Client: What surface of the target does the binder cover?

Consultant: A mostly helical patch of a ferritin-like domain-containing protein from Betaproteobacteria, where aliphatic side chains and tryptophans lie among arginines.

Client: The target sequence is: MLHGHLQTMGFCYGDFPAHDGLWEMAERTRDDPLARLALVPRVLEARGLDAAPLIRDKLRHAGDERGAALLEIILRDEVAHVRIGNRWYHWLCERRGLDPLSCQAELARRYRAPRARGPFNLDARRAAGFDEQELAALQAG

The starting 63-residue minibinder is: MKFDFFKSMAEVLKDKSTLKEMIEEAKEEESGDLASVYEWAKKNGDKELEKLAKKQLKKIYNQ

Co-folded model of the target and the binder:
Amino acid sequence: MLHGHLQTMGFCYGDFPAHDGLWEMAERTRDDPLARLALVPRVLEARGLDAAPLIRDKLRHAGDERGAALLEIILRDEVAHVRIGNRWYHWLCERRGLDPLSCQAELARRYRAPRARGPFNLDARRAAGFDEQELAALQAG
Amino acid sequence: MKFDFFKSMAEVLKDKSTLKEMIEEAKEEESGDLASVYEWAKKNGDKELEKLAKKQLKKIYNQ
């Protein structure tokens, strides 16, 4: 239903900015579980958290409250999914004795991850398990 | 959502050792991902991954 409703409004699964390049990054990192966790959920999927309020506000402005409510469900589910990715990234960093912040920056450079651009949904990113040091680094870029 | 933590790794990794460790520590919030990799392992004949995913699903539902 939600996917079909978005298609009716001219959206499809690949139309979210965070979804662009997700498959390519998954291919680039196919042999590197650490990089995959660092870049797919934590960078590319997390961009969807920033995009969802903008889309929701457009739907509400157009009077499509059902579409806006469905998007809130997507946002909640995206927060939960990014939170799982954050947990696994930190778990793997701990097991390998790596600093999560510096490791993230190195992997983003190595795999040429796209740069996140504001405005950021900081409340959703906090709920998804990014700590204040990580959020500060995001905003400094 | 297309990106699944466990199934997507099972599809591409030759060395599944990290994935197997993740499966063994998966929590209830990941039961959907566990079910996905369980079904993938059954379809693809990966008996070890199938057994690990099934064992972890049983552990989660028995808690």

Consultant: All structures and outcomes here are computed, so each binding verdict is a prediction rather than a measurement.

Client: Binder Glu29 forms salt bridges with target Arg83 and Arg87 and touches Ile84. Does Glu29→Arg lose or gain affinity relative to the start?

Consultant: It is predicted to lose affinity. Both bridges go, and the new arginine lies against Arg87, probably replacing attraction with repulsion.

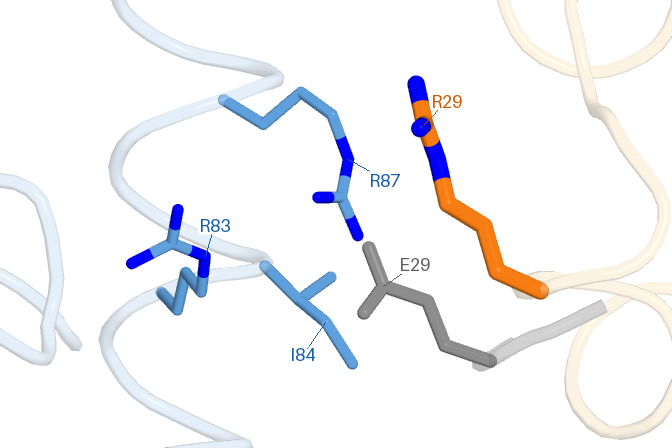
Glu29→Arg beside target Arg83, Ile84 and Arg87, with the old side chain gray, the new one orange and target residues blue. Dashes in these pictures mark polar contacts in a single prediction; the text goes by what most predictions agree on, which may be fewer bonds.

Client: Binder Thr18 rests on target Pro33 and Leu92. Will the target be bound less tightly after Thr18→Glu?

Consultant: No, about equally tightly in the prediction. Glutamate bridges to target Arg95 and Arg96, but lost contacts, including binder Glu29's bridge to Arg87, may offset that. The start remains the current lead.

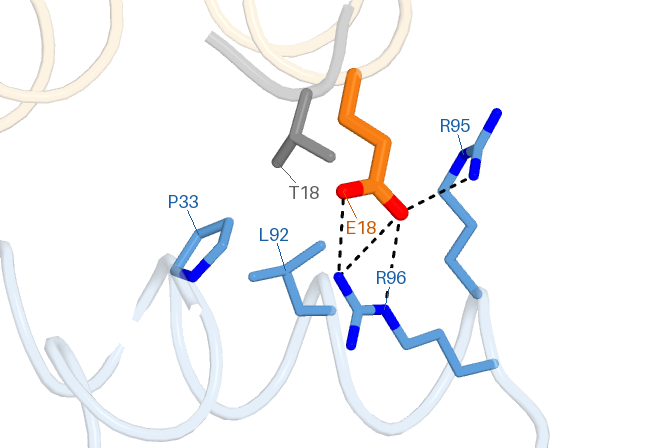
Thr18→Glu with target Pro33, Leu92, Arg95 and Arg96.

Client: Binder Glu30 touches target Ile84, hydrogen-bonds to Trp88 and pairs with Arg87. Is Glu30→Lys a tighter or looser binder?

Consultant: Far looser, the model suggests, with no reliable placement on the target. A positive charge probably suits Arg87 poorly.

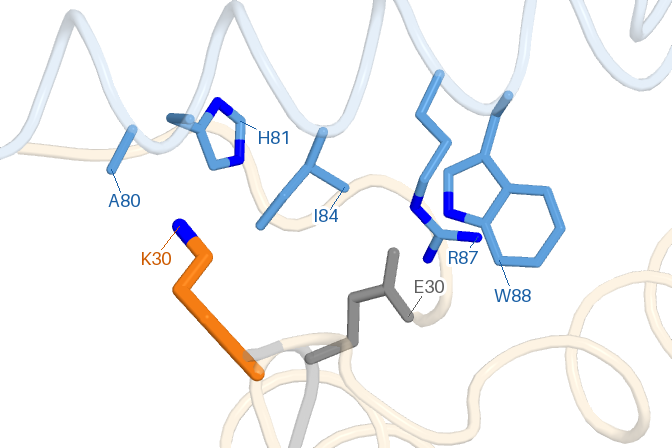
Glu30→Lys overlaid on the earlier pose, near target Ile84, Arg87 and Trp88.

Client: Binder Lys27, in a loop, only grazes target Arg87. Tell me whether Lys27→Phe gains or loses affinity.

Consultant: It loses a great deal of predicted affinity, and its binding position is uncertain. So slight an original contact doesn't explain that.

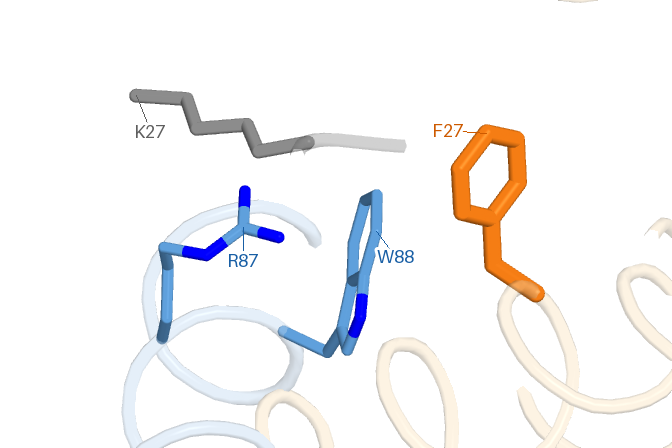
Lys27→Phe overlaid on the earlier pose, near target Arg87 and Trp88.

Client: Binder Met22 lies against target Trp88 and Trp91. Does Met22→Ile lose or gain affinity?

Consultant: The computed loss is large. Isoleucine still meets both rings, but binder Phe5 and Met9 lose contacts. Its branched shape may seat the binder differently.

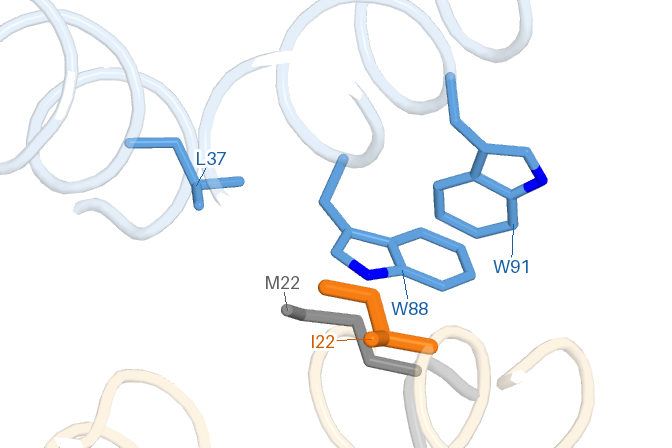
Met22→Ile with target Leu37, Trp88 and Trp91.

Client: Back at binder Lys27, on the fringe of target Arg87, will Lys27→Leu bind less tightly?

Consultant: Yes, much less tightly by prediction, with no dependable pose. Both hydrophobic replacements fare badly, so perhaps this loop needs a polar residue to keep its shape.

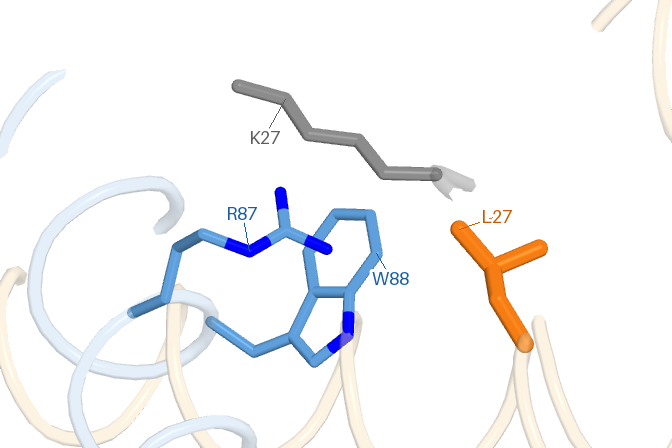
Lys27→Leu overlaid on the earlier pose, near target Arg87 and Trp88.

Client: Binder Met9 reaches target Pro33, Arg36 and Leu37. Is Met9→Leu tighter or looser than the current lead?

Consultant: Looser, as modelled. Leucine keeps only Pro33, possibly because it lacks methionine's reach and flexibility.

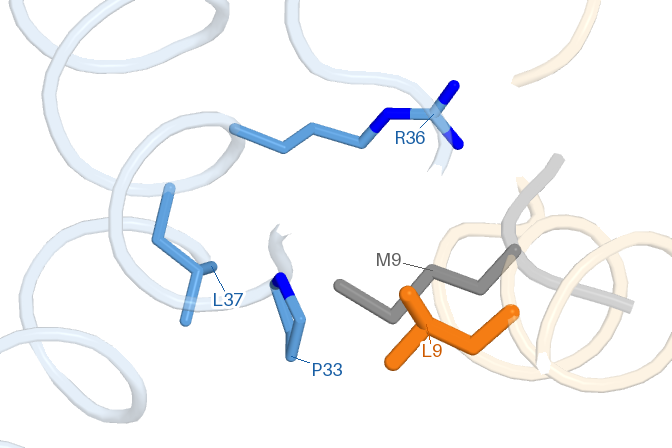
Met9→Leu with target Pro33, Arg36 and Leu37.

Client: Binder Met1 just brushes target Glu45. Does Met1→Lys gain or lose affinity?

Consultant: Neither; predicted affinity is about unchanged. Lysine merely skims target His19, so this terminus seems to contribute little in this pose. The current lead stays.

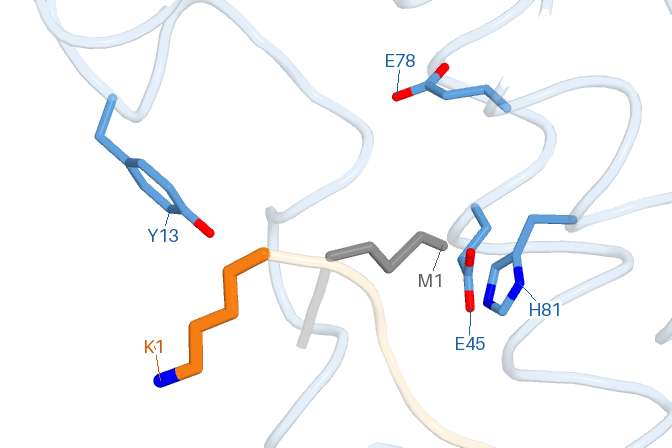
Met1→Lys with target Tyr13, Glu45, Glu78 and His81.

Client: Binder Glu30 engages target Ile84, Arg87 and Trp88. Could you tell me whether Glu30→Gly loses or gains?

Consultant: Predicted affinity falls sharply, and no trustworthy complex emerges. Glycine has no side chain for those contacts and may also loosen the helix.

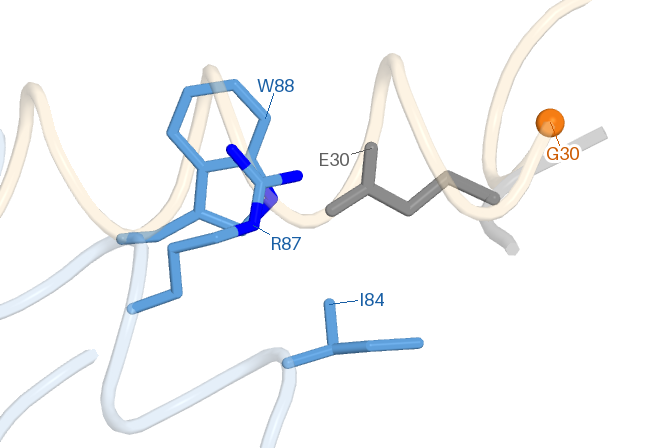
Glu30→Gly overlaid on the earlier pose, near target Ile84, Arg87 and Trp88.

Client: Will Met22→His, where the binder meets target Trp88 and Trp91, weaken binding?

Consultant: Yes, greatly in the prediction, which leaves the pose unresolved. A rigid, polar ring probably fits the tryptophans less well than a pliable, nonpolar chain.

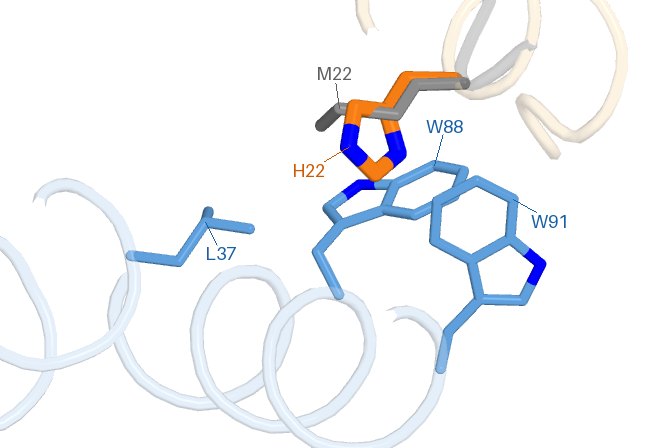
Met22→His overlaid on the earlier pose, near target Leu37, Trp88 and Trp91.

Client: And Glu30→Gln, at the binder's link to target Arg87 and Trp88: tighter or looser?

Consultant: It is expected to be far looser, again without a credible pose. Glutamine preserves size and hydrogen-bonding ability, so the negative charge, missing from lysine and glycine too, appears to be what matters.

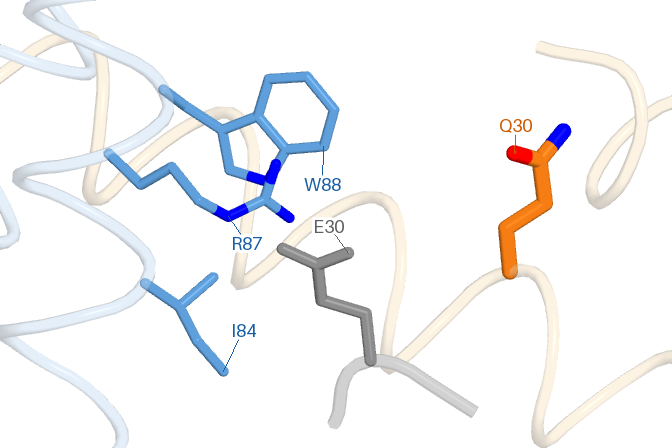
Glu30→Gln overlaid on the earlier pose, near target Ile84, Arg87 and Trp88.

Client: Binder Glu25 touches target Trp88, hydrogen-bonds to Trp91 and pairs with Arg95. Tell me whether Glu25→Trp gains or loses affinity.

Consultant: It loses predicted affinity. The new ring contacts both tryptophans, but that apparently cannot repay the lost hydrogen bond and salt bridge.

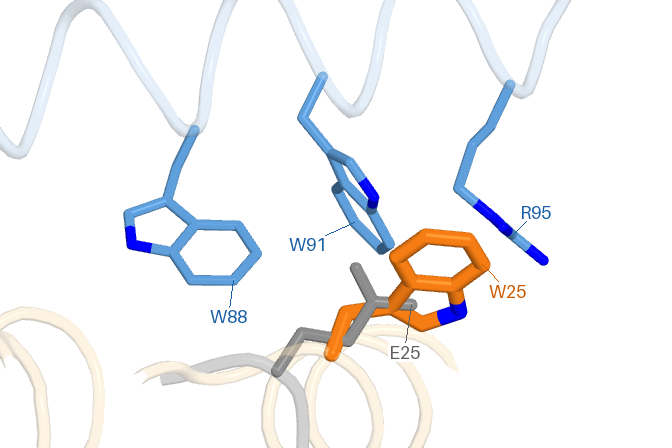
Glu25→Trp with target Trp88, Trp91 and Arg95.

Client: Binder Val12 leans on target Arg30. Does Val12→Asn lose or gain affinity?

Consultant: It gains predicted affinity and becomes the current lead. Asparagine keeps the Arg30 contact and hydrogen-bonds to target Arg36, as does binder Ser8's backbone. A polar amide plausibly suits these arginines better than valine.

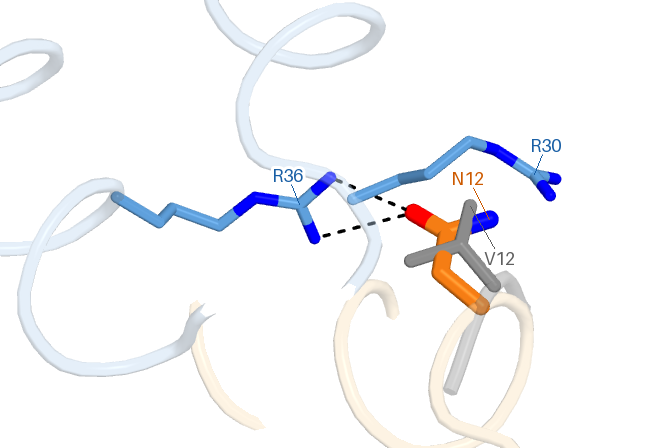
Val12→Asn with target Arg30 and Arg36.

Client: In this lead, binder Thr18 touches target Pro33 and Leu92 and hydrogen-bonds to Arg96. Will Thr18→Glu now bind less tightly?

Consultant: No, more tightly by prediction, so the current lead becomes Val12→Asn/Thr18→Glu. Glutamate bridges to Arg95 and Arg96 while retaining Leu92. The pose shifts, and binder Met1 settles against target Leu37 and Pro41, with a backbone hydrogen bond to His81. This rearrangement may explain why a previously neutral mutation now helps.

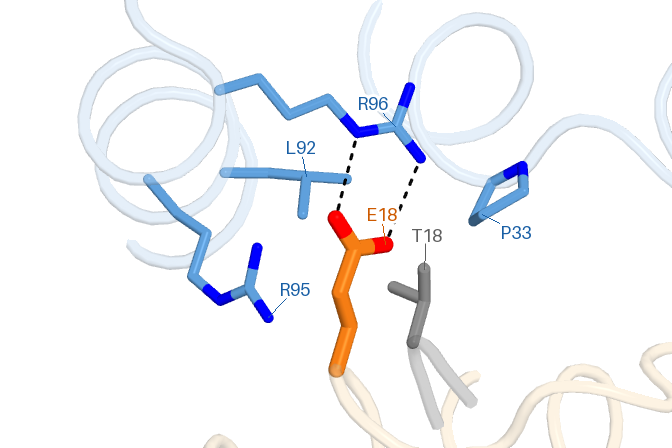
Thr18→Glu with target Pro33, Leu92, Arg95 and Arg96.

Client: Binder Met22 now contacts target Leu92 as well as Trp88 and Trp91. Is Met22→Val tighter or looser?

Consultant: Far looser, as computed. Valine keeps the tryptophans but misses Leu92, and binder Met1's new contacts disappear. Taken with isoleucine and histidine, this suggests a need for a long, unbranched, nonpolar chain.

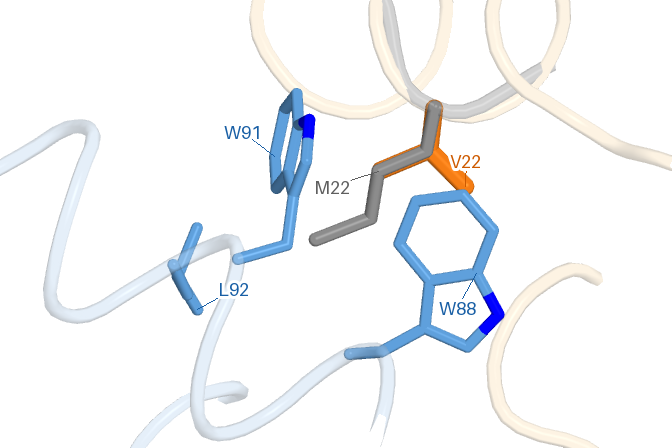
Met22→Val with target Trp88, Trp91 and Leu92.

Client: Binder Phe5 now covers target Pro33, Arg36 and Leu37. Does Phe5→Asn gain or lose affinity?

Consultant: It loses heavily in the prediction. Asparagine scarcely reaches Leu37, and binder Met1 comes away. A small polar group probably leaves this largely hydrophobic patch unfilled.

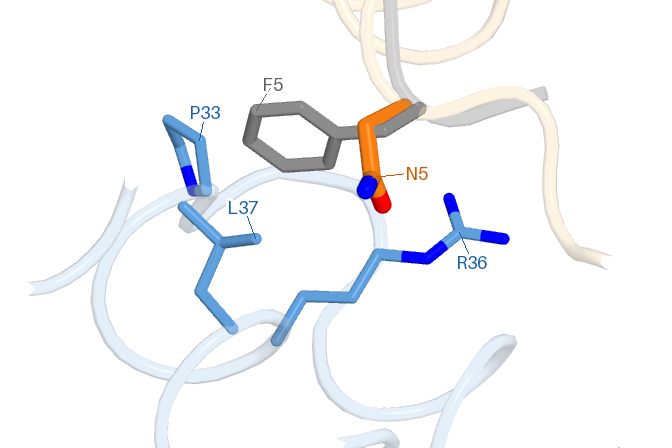
Phe5→Asn with target Pro33, Arg36 and Leu37.

Client: Binder Phe6 sits against target Trp88. Could you tell me whether Phe6→Tyr loses or gains?

Consultant: The modelled loss is large. Tyrosine keeps the contact and even adds a hydrogen bond to Trp88, yet binder Met1 loses its hold. Accommodating the hydroxyl may displace the binder, though the local contacts don't establish that.

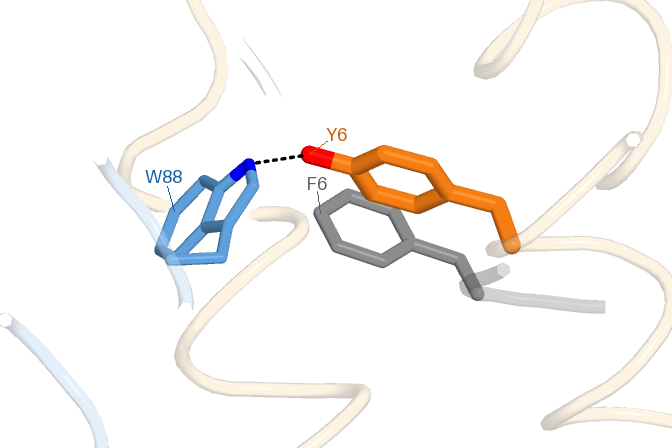
Phe6→Tyr with target Trp88.

Client: Binder Glu18 touches target Leu92 and pairs with Arg95 and Arg96. Will Glu18→Lys bind less tightly?

Consultant: Yes, far less tightly, the model indicates. Lysine lies along target Trp91 and Leu92, but both bridges vanish, along with binder Met1's contacts. Positive charge probably suits this arginine pair badly.

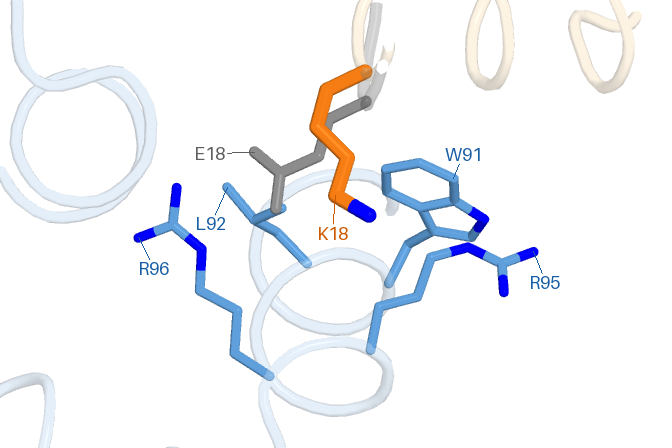
Glu18→Lys with target Trp91, Leu92, Arg95 and Arg96.

Client: Binder Met9 now touches only target Pro33. Is Met9→Lys tighter or looser?

Consultant: Far looser, by prediction. Lysine retains Pro33 but brings its charge near target Arg96, and binder Met1 again detaches. Repulsion is a likely cause here, while the leucine result suggests that shape matters too.

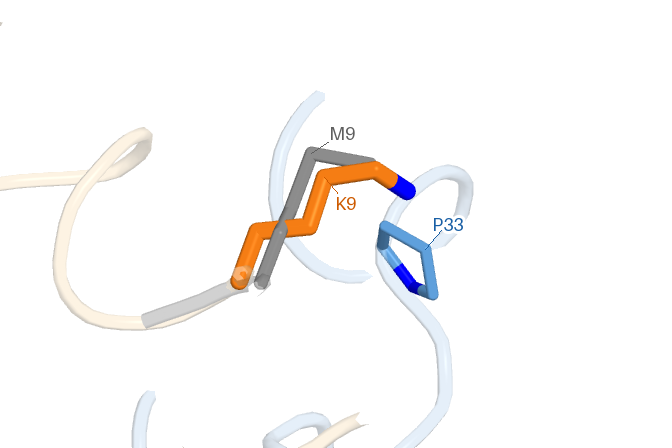
Met9→Lys with target Pro33.

Client: Which design is best overall?

Consultant: Val12→Asn/Thr18→Glu, predicted to bind far better than the start, with a confidently modelled interface. Its sequence is: MKFDFFKSMAENLKDKSELKEMIEEAKEEESGDLASVYEWAKKNGDKELEKLAKKQLKKIYNQ

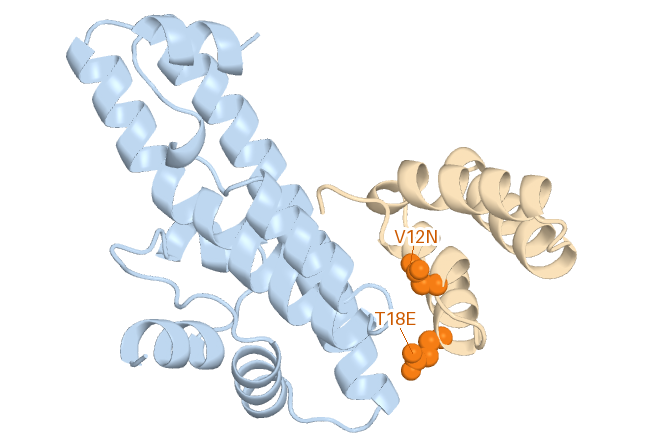
The whole final complex, with the target pale blue, the binder pale orange and side chains that differ from the start as orange spheres.

Client: What does this target want from a binder?

Consultant: The predictions favor a hydrophobic center with an acidic rim. In the center, they favor binder Phe5 and Met9 on the patch around target Pro33, Phe6 against Trp88, and Met22 across Trp88, Trp91 and Leu92. On the rim, they favor binder Glu29 and Glu30 facing target Arg87, Glu25 hydrogen-bonding to Trp91, and Glu18 facing Arg95 and Arg96. Glu18 helps only alongside binder Asn12, a polar residue by target Arg30, although Asn12's own bond to Arg36 is absent from the final pose.

They disfavor positive charge at binder positions 9, 18, 29 and 30, even a neutral amide at 30, and hydrophobic replacements for Lys27. They also argue against branching or shortening Met9 and Met22, shrinking Phe5 to a polar residue, or adding a hydroxyl to Phe6.